User: The target is an rRNA small subunit methyltransferase F RNA-binding PUA-like domain-containing protein from a Candidatus Woesearchaeota archaeon, or possibly one domain of it. Where does this 94-residue minibinder sit on it?

Target: MKILNSRDKKHIMQLLKEQFGFSADLDYVFLMNTNNRIYLANRSIEKIDMQKMRIDTLGLYFGELYNNALRLSIEGAQLIAKHAEKNIVPLNKEQMLEWVTGNDISCTEQHDGFVIVTWEKDVLGCGKTKNGTLFNYVSKSRKLAVVNI

Starting binder: DNFREVFELGAGDDDDDDDDDGDLIVRIKENKDTGKVRIHLRFPNGKEIEVFWEHMSRITALLFVQRQIRENDGNEKAIKELQKEILKLIKERQ

Predicted complex (target, then binder):
Amino acid sequence: MKILNSRDKKHIMQLLKEQFGFSADLDYVFLMNTNNRIYLANRSIEKIDMQKMRIDTLGLYFGELYNNALRLSIEGAQLIAKHAEKNIVPLNKEQMLEWVTGNDISCTEQHDGFVIVTWEKDVLGCGKTKNGTLFNYVSKSRKLAVVNI
Amino acid sequence: DNFREVFELGAGDDDDDDDDDGDLIVRIKENKDTGKVRIHLRFPNGKEIEVFWEHMSRITALLFVQRQIRENDGNEKAIKELQKEILKLIKERQ
């Protein structure tokens, strides 16, 4: 885990602007681990010897750099959604039910890329659209039983 | 610190004598006075995840936990319990 310098932080902020139209400030220390996962911490974290601690629990997991794009965590998406201006996909109730069960959603009107997924006033996380499908982003492709409401 | 538990998995089953075997533990606590949320996960391999959040809806918190379980344990029983709780909360919002 290392603290990102100002150039690296600027790169992350540029990705947020390009991907989500986010141009507000994130007044945090940016941290990155060896798996390209980004964490946000308060300035007090700069006084801690991170080599002696479990780093994956020190701050807010924000997202992951993947092929020169930023895939947000659920909490990262929630942090930036209030000031995001594009690539926001609101779900209806049927799509929300599919999302909860881990299913992908047909999304023929969204161009490809990472999106912030919402339902009413809730931020559900970050998904990826490709060829008219909104993928429910999971490292595992397990589908759970359909739930009757 | 006035955190109260609003969701729990893994602790309170008949498995109290399994100190040698790690269990999946999930705890979500909310502070009614501040709106802060604390999420604590302990996986069978001993990995722990602890998140403090200023304001996170319970649905979002449960989705976060579901994702962590899929990435670190794949415990289908726990995932089903999380989905059941999420669906309950969706119905209550109607």

Advisor: The binder's strand 4 meets target L60, Q78 and L79. Its helix 1 lies against target E75, V123 and L124, and its helix 2 covers the hydrophobic target residues M96, V100 and W119. Just beyond, binder R93 forms salt bridges with target E120 and D122. All structures and effects described here are computed predictions, not measurements.

User: How does N31D+I90V affect recognition of the target?

Advisor: Predicted recognition improves, making this variant the running best. In binder helix 2, valine rests against target M96 and W119 as isoleucine does, so the smaller side chain seems sufficient. Binder position 31, in strand 4's neighbourhood of the fold on strand 2, has no steady target contact either way. The contacts don't reveal which substitution helps.

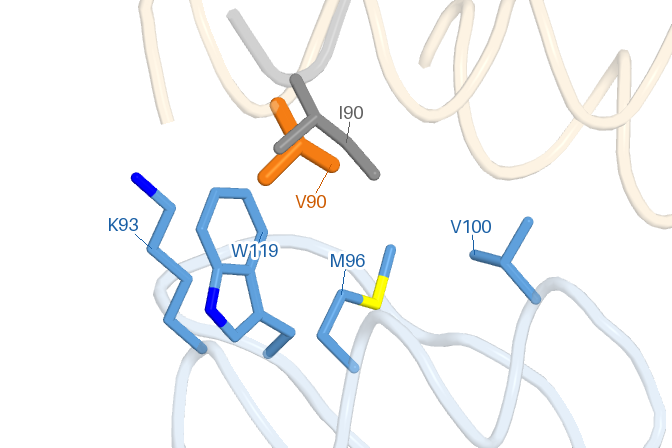
Binder I90V, with the old side chain gray, the new one orange, and target K93, M96, V100 and W119 blue. The close-ups each come from a single predicted structure, whose polar contacts are dashed; the text goes by what most predictions agree on, which may be fewer bonds.

User: Is L87M+V90L an improvement over the running best?

Advisor: No, it's predicted to be a large step backward. In helix 2 of the running best, L87 touches target V100, and V90 touches target M96 and W119. The variant cannot be placed reliably on the target. Both substitutions remain hydrophobic, which suggests that shape matters along this face.

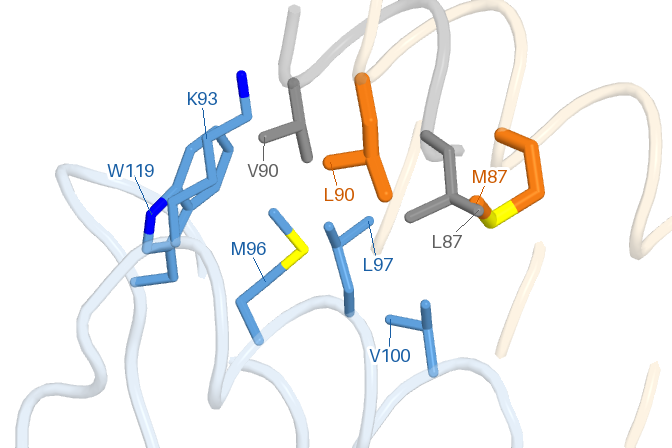
Binder V90L+L87M with target K93, M96, L97, V100 and W119.

User: Does F52E+K84E weaken or strengthen binding?

Advisor: It strengthens modelled binding, and both substitutions carry forward. Neither position, in binder strand 4 and helix 2 respectively, steadily touches the target before or after. Elsewhere, binder S57 and R70 gain packing against target D122 and R142, and binder R93 gains a backbone hydrogen bond to target K93, while binder L87 eases off target V100. The benefit of the glutamates is presumably indirect.

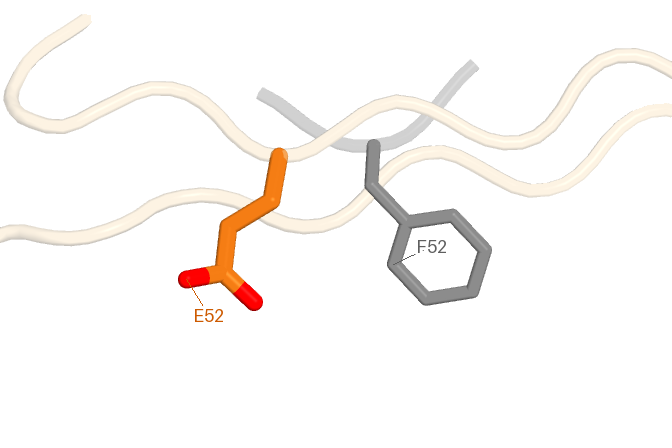
Binder F52E, with no target residue close enough to draw.

User: What is the expected affinity change for I59L+L87A?

Advisor: A large predicted decrease, with no dependable binding arrangement. Beforehand, I59 in binder helix 1 leans on target W119, while binder L87 only grazes target L97, V100 and T101. Leucine moves a branch point and alanine removes hydrophobic surface, so either could spoil the fit.

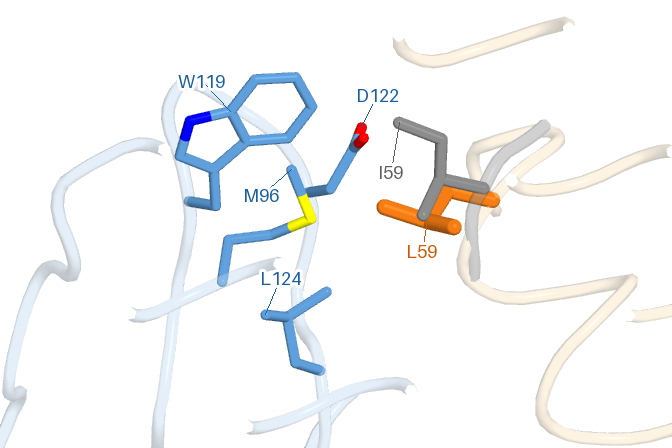
Binder I59L with target M96, W119, D122 and L124.

User: Could you help me understand what L63W+L87R does to recognition?

Advisor: Recognition is predicted to suffer badly. L63 in binder helix 1 normally sits against target L124, and binder L87 skims the surface around target V100. The variant's placement is too uncertain to assign contacts. Tryptophan may be too bulky, or arginine's charge may be unwelcome beside that largely nonpolar patch.

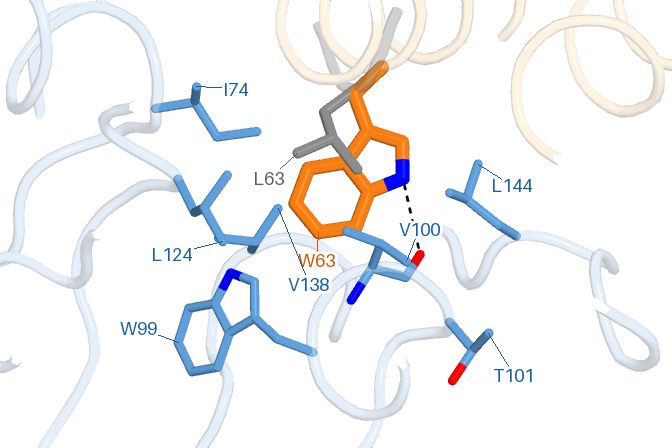
Binder L63W with target residues including I74, W99, V100, L124 and V138.

User: Does I59F+Q83W improve on the running best?

Advisor: No, it's a predicted step backward. Binder F59 reaches beyond target W119 to M96, D122 and L124. In binder helix 2, W83 trades glutamine's hydrogen bond to the target V100 backbone for packing against target V100, T101, L144 and V146. However, binder S57, I86 and V90 lose packing against target D122, V100 and L97 respectively. The large rings may gain their contacts at their neighbours' expense.

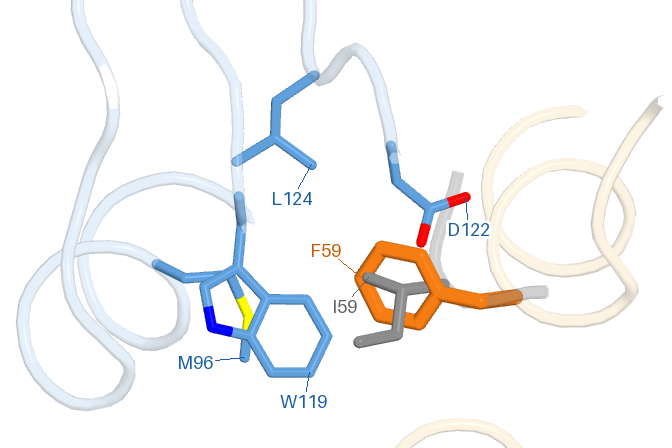
Binder I59F with target M96, W119, D122 and L124.

User: Is binding weaker or stronger with I59S+L63V?

Advisor: It's predicted to be much weaker, and no convincing complex emerges. Both substitutions shrink side chains on binder helix 1 that cover target W119 and L124, and serine is also polar. Too little hydrophobic surface may remain to seat the helix.

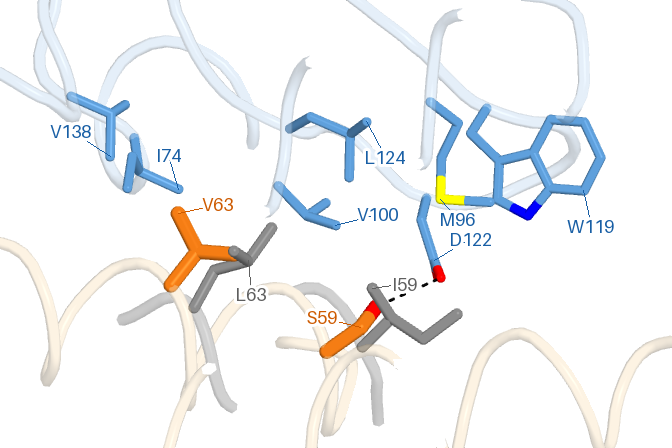
Binder L63V+I59S with target residues including M96, V100, W119 and L124.

User: How is affinity expected to change with K91W+R93N?

Advisor: It's expected to fall sharply. In the running best, K91 in helix 2 touches target L97, while R93 in the following loop lies on target W119 and pairs with target E120 and D122. Both make backbone hydrogen bonds to target K93. The variant has no trustworthy placement. Short, neutral asparagine cannot replace the salt bridges, though the tryptophan could also contribute.

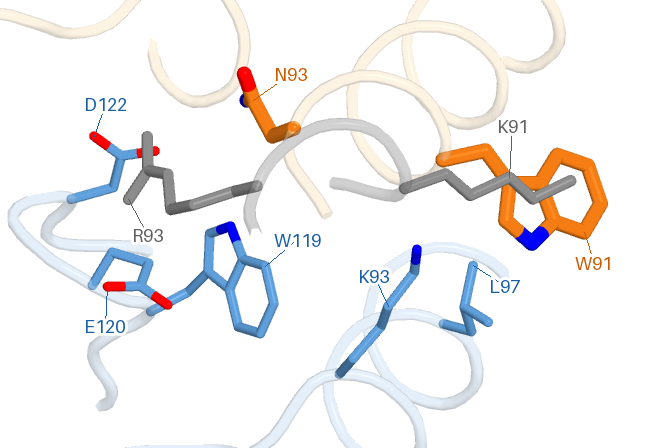
Binder R93N+K91W with target K93, L97, W119, E120 and D122.

User: What effect does G74Q+V90E have on recognition?

Advisor: Predicted recognition suffers greatly, leaving the binder's position unresolved. Binder V90 nestles among target M96, L97 and W119, where burying a glutamate would probably be costly. Binder G74 only brushes target R142, but replacing a loop glycine might also strain the backbone.

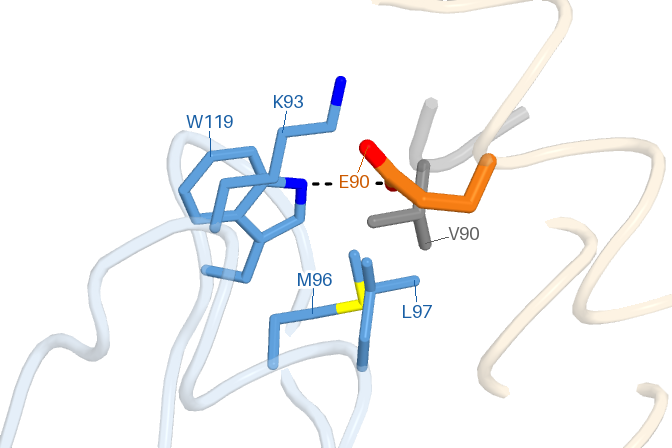
Binder V90E with target K93, M96, L97 and W119.

User: Is S57T+R67A better than the running best?

Advisor: No, it's a major predicted setback. In the binder loop, T57 keeps serine's hydrogen bond to target D122 and adds packing against target K121. In binder helix 1, A67 gives up arginine's contact with target Y61 and its salt bridge to target E75. The binder shifts, gaining some contacts while its W53 leaves target L79 and its K91 leaves target L97. The long arginine may help position the helix, but its effect isn't isolated.

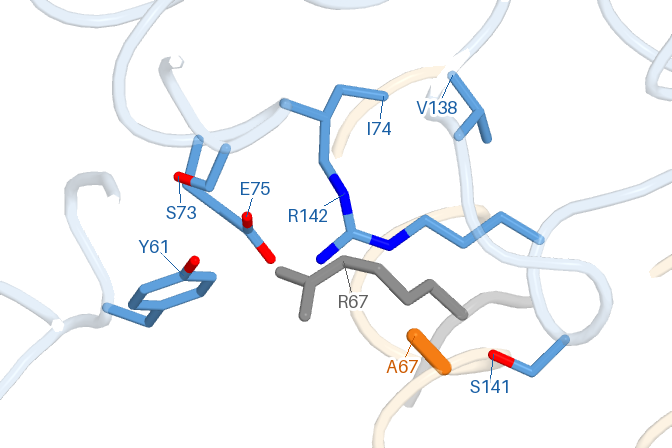
Binder R67A with target residues including Y61, I74, E75 and R142.

User: Does Q83Y+V90A strengthen or weaken binding?

Advisor: It weakens computed binding. Binder Y83 replaces the hydrogen bond to the target V100 backbone with one to target T101, and rests against both residues. Binder A90 keeps target W119 but loses M96 and L97, and binder K91 loses its hold on target K93 and L97. Alanine may underfill the patch, although tyrosine could share the blame.

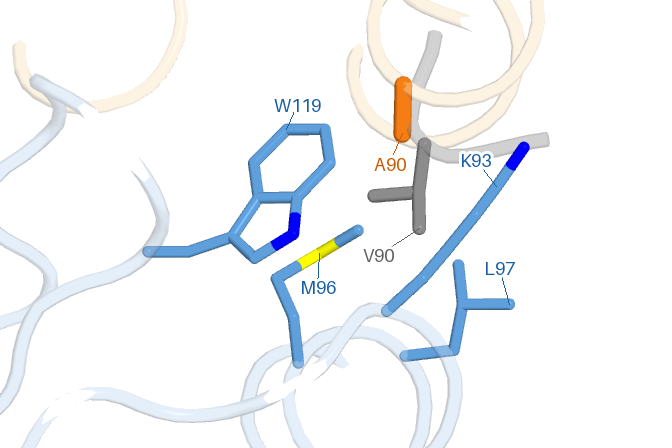
Binder V90A with target K93, M96, L97 and W119.

User: What affinity change is expected for W53M+R70D?

Advisor: A large predicted increase, so this becomes the running best. In binder strand 4, M53 retains tryptophan's packing against target L60, Q78 and L79, though not E75. In binder helix 1, R70 places a positive charge against target R142, whereas D70 forms a salt bridge with it and a hydrogen bond to target S141. That charge match is a plausible reason, but methionine may help too. Meanwhile, binder R67 loses its salt bridge, and binder Q83 moves its hydrogen bond from the backbone of target V100 to that of R142.

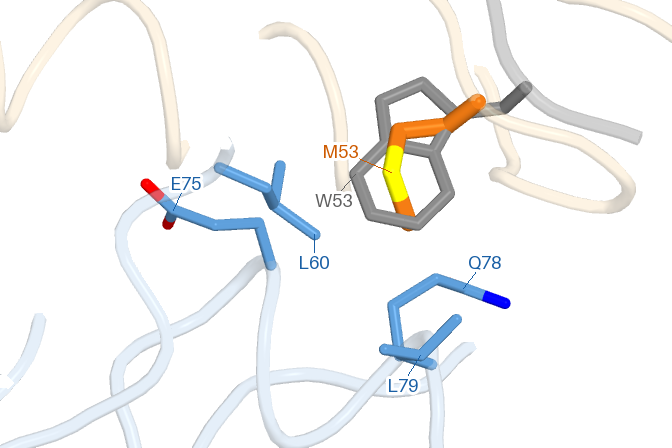
Binder W53M with target L60, E75, Q78 and L79.

User: How well does the binder recognise the target with M56E+R93T?

Advisor: Far less well, according to the prediction. Both are binder loop positions. E56 loses methionine's packing against target Q78 and scarcely reaches target K121. T93 keeps contact with target K93 and W119 but lacks the salt bridges to E120 and D122. The binder shifts, with its M53 and H55 losing their hold on target Q78. Lost packing, lost charge pairing or both could be responsible.

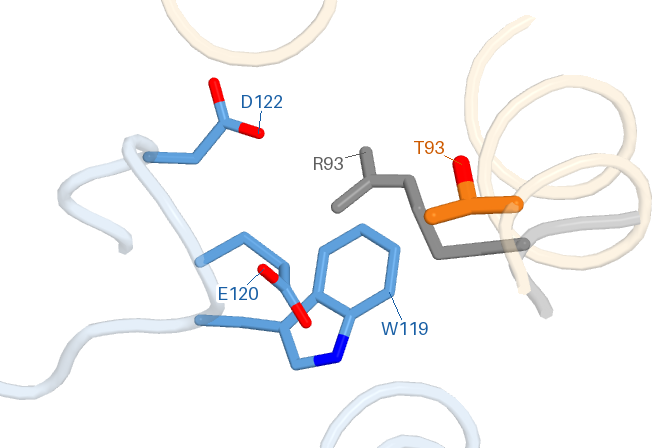
Binder R93T with target W119, E120 and D122.

User: Is T60I+L87D an advance on the running best?

Advisor: No, its predicted binding is far worse. T60 in binder helix 1 hydrogen-bonds to the target V123 backbone, which an isoleucine side chain cannot do. The binder docks differently, with I60 against target M96, V100, W119 and D122. Binder D87 loses leucine's contact with target T101. Either the missing hydroxyl or the added charge may disfavor the earlier arrangement.

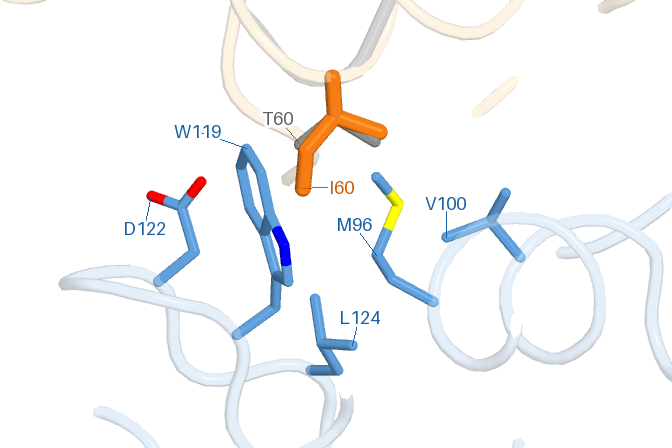
Binder T60I, with the old binder laid onto the new pose, beside target M96, V100, W119, D122 and L124.

User: Does H55G+E76K loosen or tighten binding?

Advisor: It's predicted to tighten binding, and both substitutions are kept. In the binder loop, G55 preserves histidine's backbone hydrogen bond to target Q78, which needs no side chain. Position 76 in binder helix 2 stays peripheral, grazing target S141 instead of R142. Elsewhere, binder M53 gains target E75, and binder R67 gains target I74 and Y137, while binder S57, I59 and Q83 give up some contact. A subtle resettling may explain the gain.

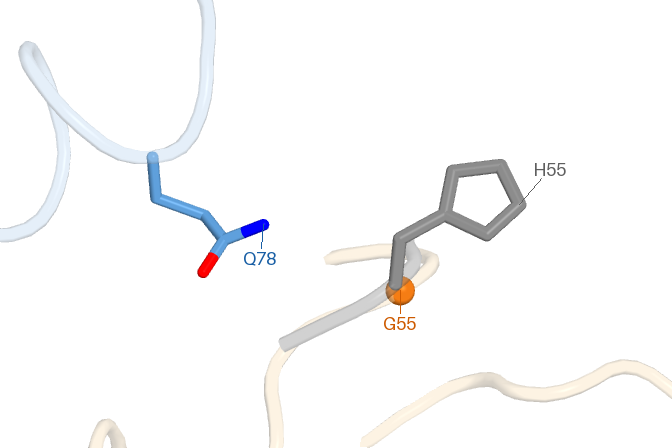
Binder H55G with target Q78.

User: What change in affinity should I expect from I79M+K91N?

Advisor: None to speak of is predicted, so the running best stays. Both positions are in binder helix 2. Position 79 has no steady target contact with either side chain, and position 91 only skims target K93 and L97 before and after, which fits the neutral outcome.

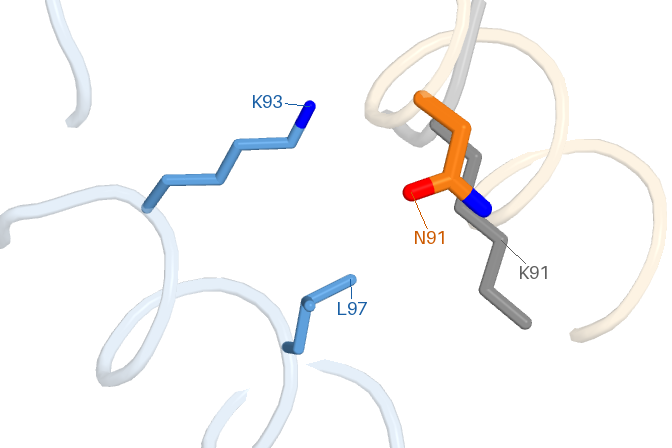
Binder K91N with target K93 and L97.

User: Which design is best overall?

Advisor: The one carrying N31D+F52E+W53M+H55G+R70D+E76K+K84E+I90V. It's predicted to bind far better than the start, with a confidently modelled interface.

Final binder: DNFREVFELGAGDDDDDDDDDGDLIVRIKEDKDTGKVRIHLRFPNGKEIEVEMEGMSRITALLFVQRQIDENDGNKKAIKELQEEILKLVKERQ

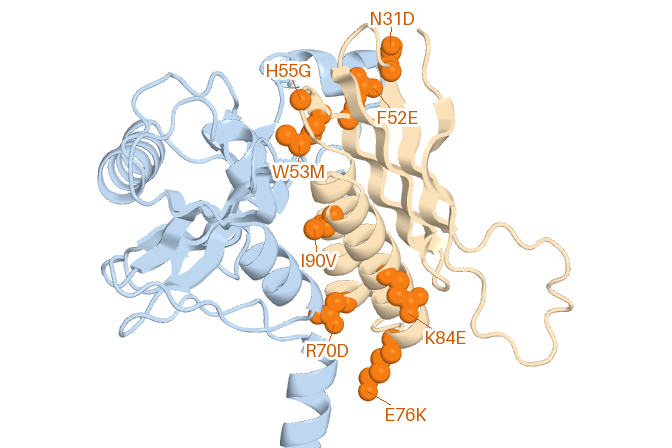
The final complex, with the target pale blue, the binder pale orange, and side chains that differ from the start as orange spheres.

User: What does this target want from a binder?

Advisor: The predictions favor a closely fitted hydrophobic centre. Binder I59 and L63 cover target W119 and L124, binder I86 and L87 meet target V100, and binder V90 fits among target M96, L97 and W119. To one side, a flexible methionine at binder 53 suits target L60, Q78 and L79.

Around that centre, they favor matched polar groups: hydroxyls at binder 57 and 60 for target D122 and the V123 backbone, glutamine at binder 83 for the target V100 backbone, and arginine at binder 93 for target E120 and D122. Binder R67 supplies a long side chain against target I74 and Y137. Aspartate suits binder 70, where in the final design it hydrogen-bonds to target Y137, S139 and the K140 backbone rather than pairing with R142.

The predictions argue against adding charges or bulky rings to the hydrophobic centre, trimming it to alanine or serine, or removing the polar anchors. Even conservative substitutions there can accompany large losses. Because the substitutions come in pairs, each single-position preference remains an inference.